Biochemist: The target is a PARP catalytic domain-containing protein from Cloeon dipterum, possibly just one domain of it.

Target sequence: MASSLASSSASTAGAAADNQKYGWYDGFRLTEVPQNGARFAYVKCKVADSFHIKKVFKIDNNKTWAGYKQVRERIFRECGKQWVCEKRLFLCTPDAKTVAETGFTAAMGSGIVFSVLPNQCAGFSRQGGAGSDAYALLCRVAVGHQGRHSQDSGTQVRVMNDQQAYPRYLIIY

The starting design is a 73-residue minibinder: SEREERIDALRRRLEASFIRTRNYFQRRIAEAAKRASSPEGAAALASVKRSAQRALDRFVDLFDEFDRRYLGQ

Here is the predicted structure of the unmutated complex.
């Protein structure tokens, strides 16, 4: 098994996994977040009591990140220093894996709506019976100035640009 | 290599710092929750939870910057 490096999250996996960029394809990679690690604890804190987490993957997508950086930089410039605002928001969708790979697509120009609290969107993603997998994305969202770059209702945030958010964690619940 | 060892040491320090910060806020949230039956106590609990989320977001930003700088992401 000469290629065991590609599939291995074995006993030495922590340091070796980080150094070998597991499963890179066209600038895209999912990396499982260890349940005893700091990133898992972070996601658990954000999710709170909304649902039980089965797994967390860190999303690395060079194309989506490049687009997000450009849009975020433009929004930061338009807002000035004191209005630099980036939030961490949830999108629960059965399409979460596709979004992780290809980015967001706002249907018919209506924008993309994120939930501030995951319990407000958790039911939208499950398509099978009880116990089947459901999916959420914890995203970085460049919200900028309310009314100009985003619309914030208190429980949801709408942005109009497909590149105004970056899906950072894929959560299976 | 020595560089890889230094990078791993820095990562471990960041993770330890995150864990200490999470534990600190878990204690503060638990303490605030004991008083949450009053409107003032509930507001204090909400405020501590918001502070915790902001602090943890900052640490994850540091992890993201670390990954981009040293892991090519």
């Amino acid at each position: 098994m000469a290629s065991s490096l590609a599939s291995s999250s074995a006993s030495t996996a922590g340091a070796a996994a980080d150094n070998q960029k597991y499963g890179w394809y066209d600038g895209f990679r999912l990396t499982e977040v260890p349940q005893n690690g700091a990133r898992f604890a972070y996601v658990k804190c954000k999710v709170a009591d909304s649902f039980h987490i089965k797994k967390v993957f860190k999303i690395d997508n060079n194309k989506t990140w490049a687009g997000y950086k450009q849009v975020r930089e433009r929004i930061f410039r338009e807002c000035g220093k004191q209005w630099v605002c980036e939030k961490r928001l949830f999108l629960c969708t059965p399409d979460a894996k596709t979004v992780a790979e290809t980015g967001f697509t706002a249907a018919m120009g209506s924008g993309i709506v994120f939930s501030v609290l995951p319990n407000q969107c958790a039911g939208f993603s499950r398509q099978g019976g009880a116990g089947s997998d459901a999916y959420a994305l914890l995203c970085r969202v460049a919200v900028g100035h309310q009314g100009r770059h985003s619309q914030d209702s208190g429980t949801q945030v709408r942005v109009m640009n497909d590149q105004q958010a970056y899906p950072r964690y894929l959560i299976i619940y | 290599s020595e560089r890889e060892e230094r990078i791993d040491a820095l990562r471990r320090r960041l993770e330890a710092s995150f864990i200490r910060t999470r534990n600190y806020f878990q204690r503060r949230i638990a303490e605030a929750a004991k008083r949450a039956s009053s409107p003032e106590g509930a507001a204090a609990l909400a405020s501590v939870k918001r502070s915790a989320q902001r602090a943890l977001d900052r640490f994850v930003d540091l992890f993201d910057e670390f990954d981009r700088r040293y892991l090519g992401q």

What is the site like?

Structural biologist: The target offers a helical patch, including A38, A41, Y42 and C45, beside the basic residues R39, K46, K58, R88, R140 and R168. The binder lays two helices against it. All structures and effects here come from computational prediction, not measurement.

Biochemist: The first step is F18W. What happens?

Structural biologist: F18, in the binder's first helix, rests on target A38, A41 and Y42. The substitution is computed to be unfavorable. Tryptophan keeps only A38, and binder R22 and L56 lose some packing too, suggesting that the larger ring fits less well.

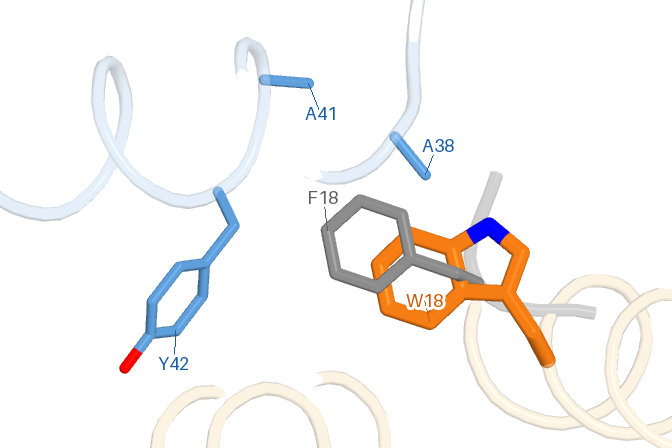
F18W, with the old side chain in gray, the new one in orange, and target A38, A41 and Y42 in blue. The close-ups each come from a single predicted structure, whose polar contacts are dashed; only those that persist from model to model count as bonds in the text.

Biochemist: What about L56Y+D61N, in the second helix?

Structural biologist: L56 lies against target Y42 and C45, while D61 forms a salt bridge with target R88 close to the acidic E86. The pair is computed to be strongly favorable and becomes the best design so far. Y56 keeps the same partners, N61 hydrogen-bonds to R88, and binder D64 gains a salt bridge to R88. Broader packing and less charge repulsion may both help, though this step cannot separate them.

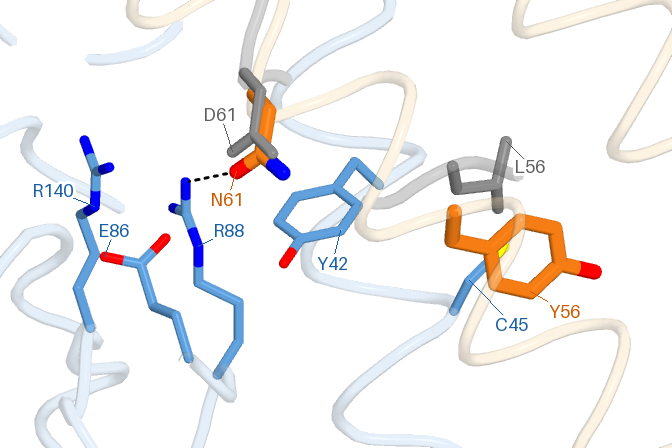
L56Y+D61N with target Y42, C45, E86, R88 and R140.

Biochemist: With those carried forward, how does F18L+D64E fare?

Structural biologist: F18 now touches target A41 and Y42, and D64 pairs with target R88, R140 and R168. This step is computed to be very unfavorable. The binder adopts a different pose, with L18 touching only A41 and E64 reaching target Y42, K46 and R88. The lost ring or the longer acid could be responsible.

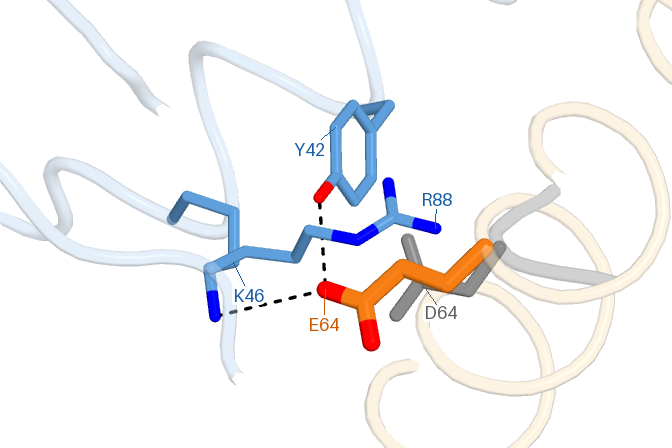
D64E with target Y42, K46 and R88, the old binder overlaid on the new pose.

Biochemist: And V60M+D67Y?

Structural biologist: Binder V60 sits against target Y42 and Y169, and D67 forms salt bridges with target R39, K58 and R168. Together the substitutions are computed to be unfavorable. The pose shifts, M60 meets target Y42 and R88, and Y67 leans on R39. Losing the salt bridges is a plausible cost, but methionine may contribute.

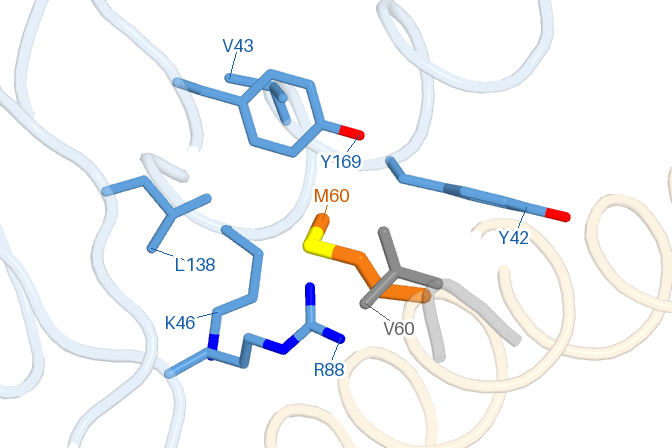
V60M among target Y42, K46, R88 and Y169.

Biochemist: What does Y56M do?

Structural biologist: Y56 covers target Y42 and C45, and replacing it is computed to be strongly unfavorable. Methionine retains Y42 but not C45, and binder V60 loses target Y169. A flexible chain probably fills this patch less well than a flat ring.

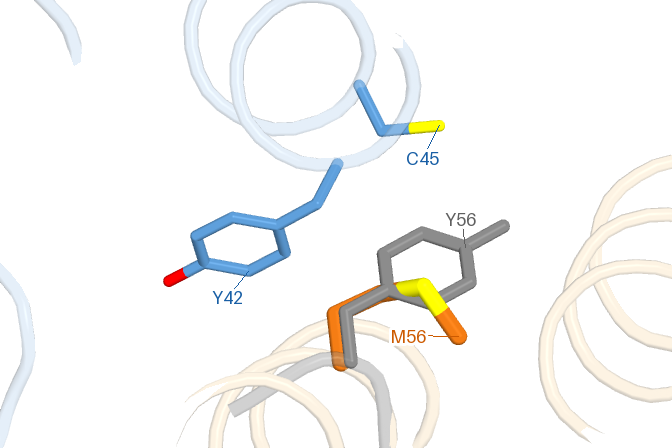
Y56M beside target Y42 and C45.

Biochemist: How about D64S+Q73M?

Structural biologist: D64 engages target R88, R140 and R168, while Q73, at the binder's tail, only grazes target D60, N62, W65 and R168. The combination is computed to be highly unfavorable. The binder cannot be placed reliably, so there are no new contacts to interpret. Removing an acid from the arginine cluster may matter, but that change is not isolated.

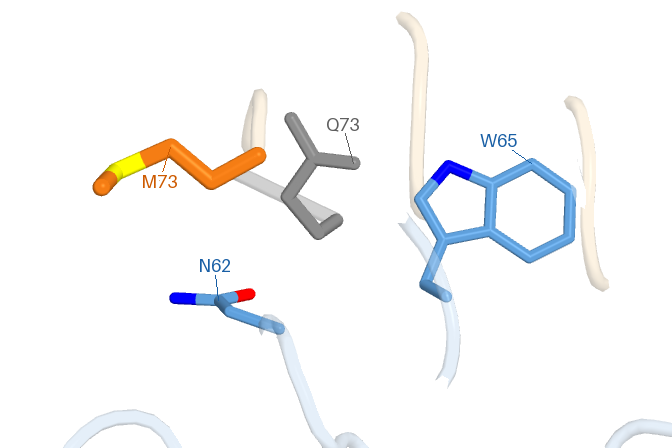
Q73M near target N62 and W65, the variant overlaid on the earlier pose.

Biochemist: What if N61D restores the original aspartate?

Structural biologist: N61 hydrogen-bonds to target R88. Going back is computed to be unfavorable. Aspartate regains the salt bridge but again puts negative charge near target E86. This isolates a benefit of asparagine, probably that it engages R88 without repelling E86.

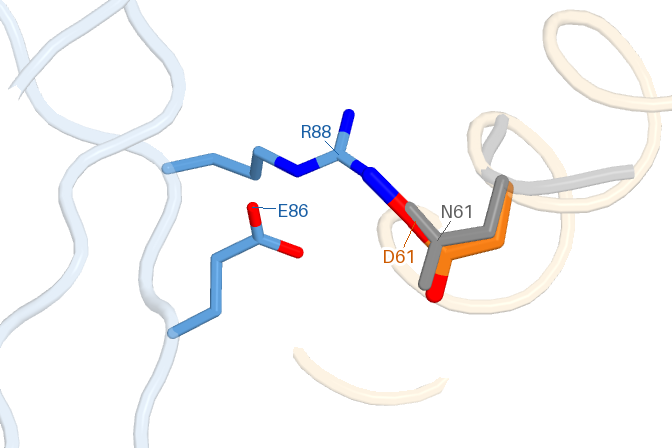
N61D with target E86 and R88.

Biochemist: What comes of V60T+D64I?

Structural biologist: V60 contacts target Y42 and Y169, and D64 faces target R88, R140 and R168. This pair is computed to be unfavorable by a wide margin, and no dependable pose emerges. Isoleucine removes a charge and threonine makes a packing residue more polar; either might do the damage.

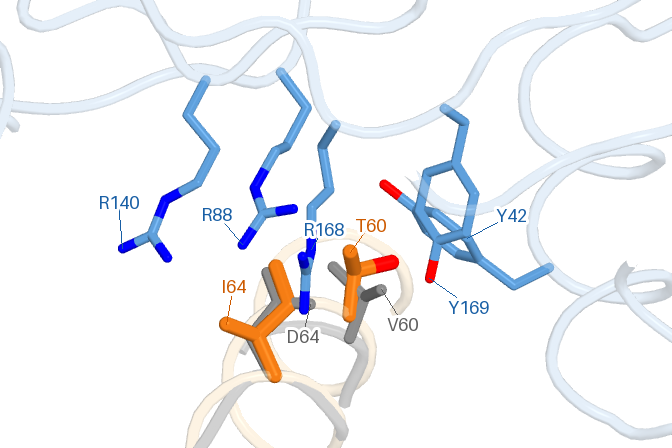
V60T+D64I overlaid on the earlier pose, with target Y42, R88, R140, R168 and Y169.

Biochemist: And R11F, back in the first helix?

Structural biologist: R11 has no persistent contact with the target. The substitution is computed to be strongly unfavorable, leaving the binder's placement uncertain. The contacts do not explain why.

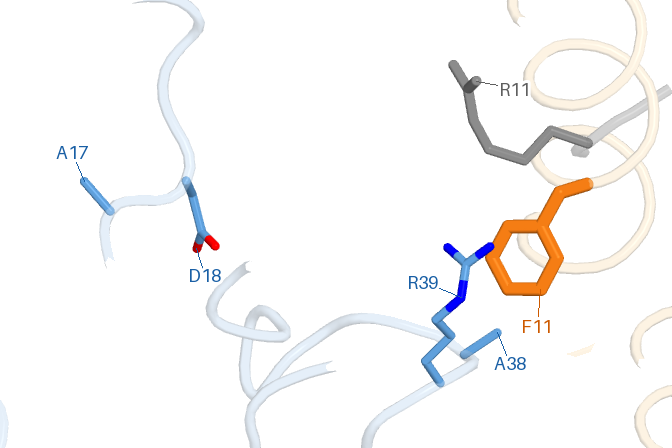
R11F with target A17, D18, A38 and R39.

Biochemist: What is the effect of D57F+D67Q?

Structural biologist: Binder D57 hydrogen-bonds to target Y42, pairs with K46 and touches R88. Binder D67 pairs with target R39, K58 and R168. Changing both is computed to be very unfavorable, with no trustworthy pose. Taking two acids off a basic surface likely costs attraction, though their shares are unknown.

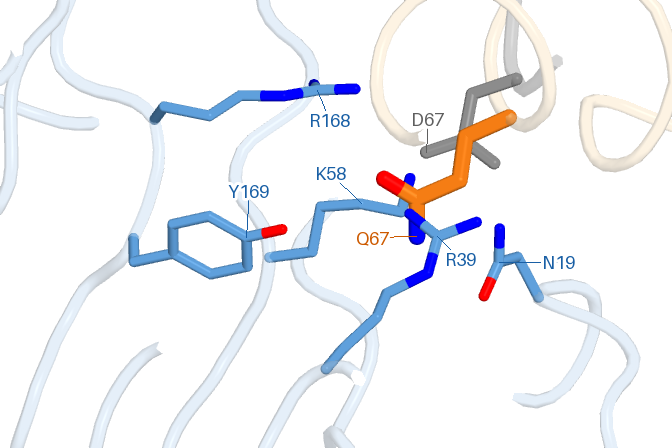
D67Q overlaid on the earlier pose, near target R39, K58 and R168.

Biochemist: What about R11K?

Structural biologist: Again, R11 has no stable target partner. The change is computed to be about neutral and is not kept. Lysine finds no partner either, although a few polar contacts appear elsewhere. Set beside phenylalanine, this hints that a charged or polar residue suits the position.

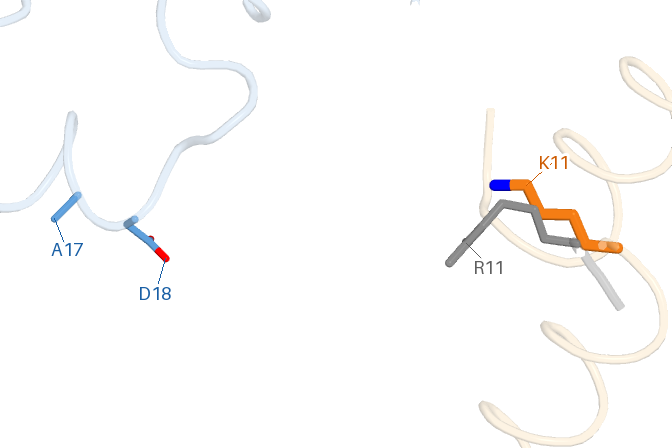
R11K with target A17 and D18.

Biochemist: How does V60E fare?

Structural biologist: V60 rests on target Y42 and Y169. Glutamate is computed to be favorable, giving a new best design so far. It preserves that packing, hydrogen-bonds to Y169 and forms salt bridges with target R39, R88 and R140. Binder N61 gains a hydrogen bond to R140, while binder D64 and D67 give up bridges to target R88 and R168, respectively. Glutamate's carbon chain seems to stand in for valine while its charge reaches the arginines.

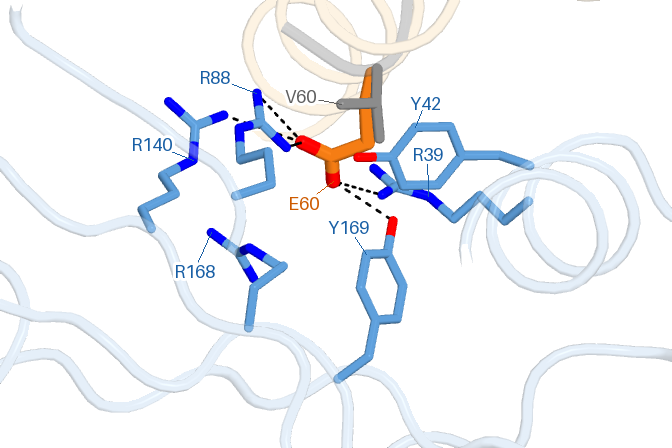
V60E among target R39, Y42, R88, R140 and Y169.

Biochemist: On that background, what does F18W+N61D do?

Structural biologist: F18 touches target A41 and Y42, and N61 hydrogen-bonds to target R88 and R140. The result is computed to be unfavorable, as is each substitution alone in the earlier steps. W18 adds target A38 and C45, and D61 pairs with both arginines but lies near target E86. The extra contacts apparently fail to offset repulsion or a poorer fit.

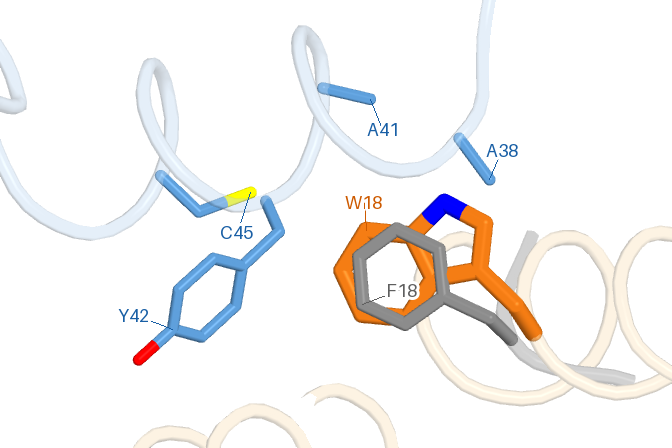
F18W against target A38, A41, Y42 and C45.

Biochemist: And D64W?

Structural biologist: D64 now forms salt bridges with target R39, R140 and R168. Tryptophan is computed to make little difference, so aspartate stays. W64 lies on target W65, Y166 and R168, and the binder's tail gains contacts, while binder E60 loses its bridges to R39 and R140. New packing may balance the lost charge pairs. At least with E60 present, position 64 need not be acidic.

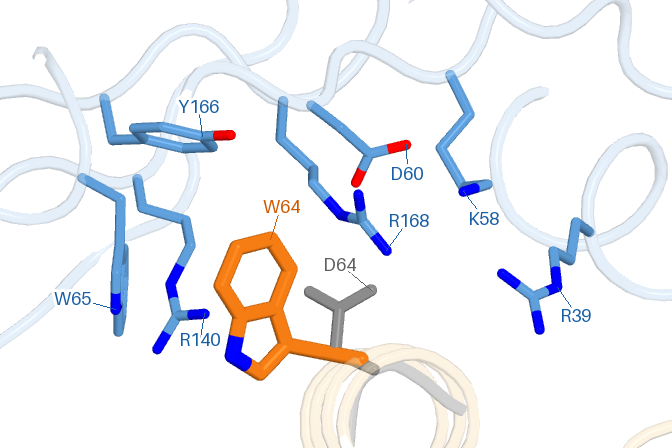
D64W with target R39, W65, R140, Y166 and R168.

Biochemist: What happens with R58H+Q73S?

Structural biologist: Neither binder residue holds a steady target contact at this point. The pair is computed to be essentially neutral and is not carried forward. S73 hydrogen-bonds to target K58 and D60, while binder R68 leaves target W65. These peripheral changes may cancel or simply matter little.

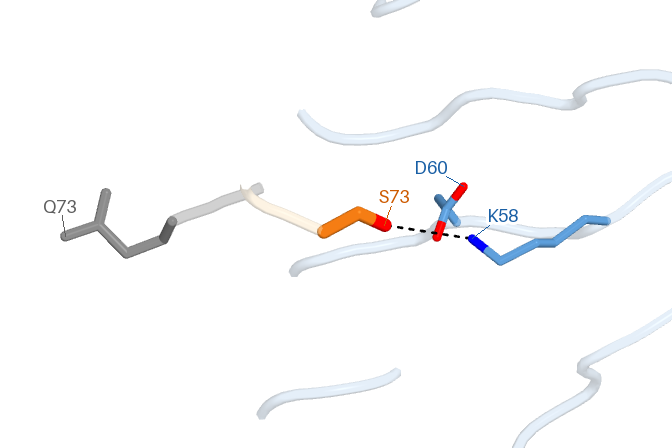
Q73S with target K58 and D60, the old binder overlaid on the new pose.

Biochemist: What about Y56N?

Structural biologist: Y56 still lies across target Y42 and C45. Asparagine there is computed to be highly unfavorable. It reaches only Y42, and binder E60 and R68 lose packing against target R88 and W65, respectively. As with methionine, the missing broad ring is the likely cause.

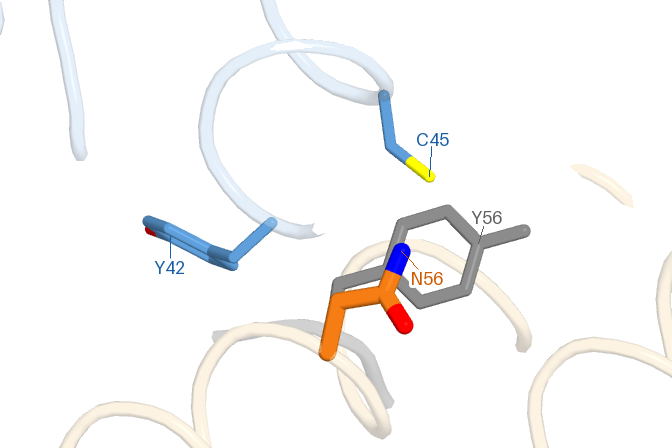
Y56N beside target Y42 and C45.

Biochemist: Which design is best overall?

Structural biologist: The one carrying L56Y+V60E+D61N. It is computed to be far more favorable than the start, and its interface is predicted with confidence.

Final sequence: SEREERIDALRRRLEASFIRTRNYFQRRIAEAAKRASSPEGAAALASVKRSAQRAYDRFENLFDEFDRRYLGQ

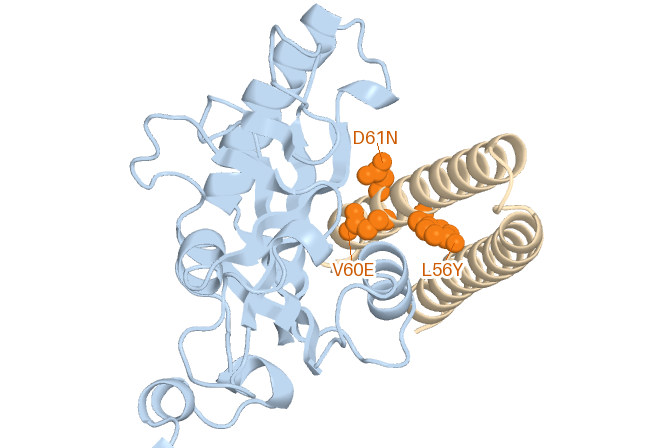
The final complex, with the target pale blue, the binder pale orange and the side chains changed by L56Y+V60E+D61N as orange spheres.

Biochemist: So what does this target want from a binder?

Structural biologist: The predictions favor aromatic packing around target Y42, with phenylalanine at binder position 18 and tyrosine at 56. Beside that patch, they favor glutamate at 60, reaching into the target's arginines, and neutral asparagine at 61, where target E86 lies close. Binder D57, D64 and D67 add salt bridges, though the case for keeping them rests on paired substitutions, and 64 tolerates tryptophan alongside E60.

The predictions argue against tryptophan at 18, methionine or asparagine at 56, aspartate at 61, removing the acids at 57 and 67 together and, for unclear reasons, phenylalanine at 11. Even on this basic surface, an acid is expected to help most where it meets positive charge without approaching another acid.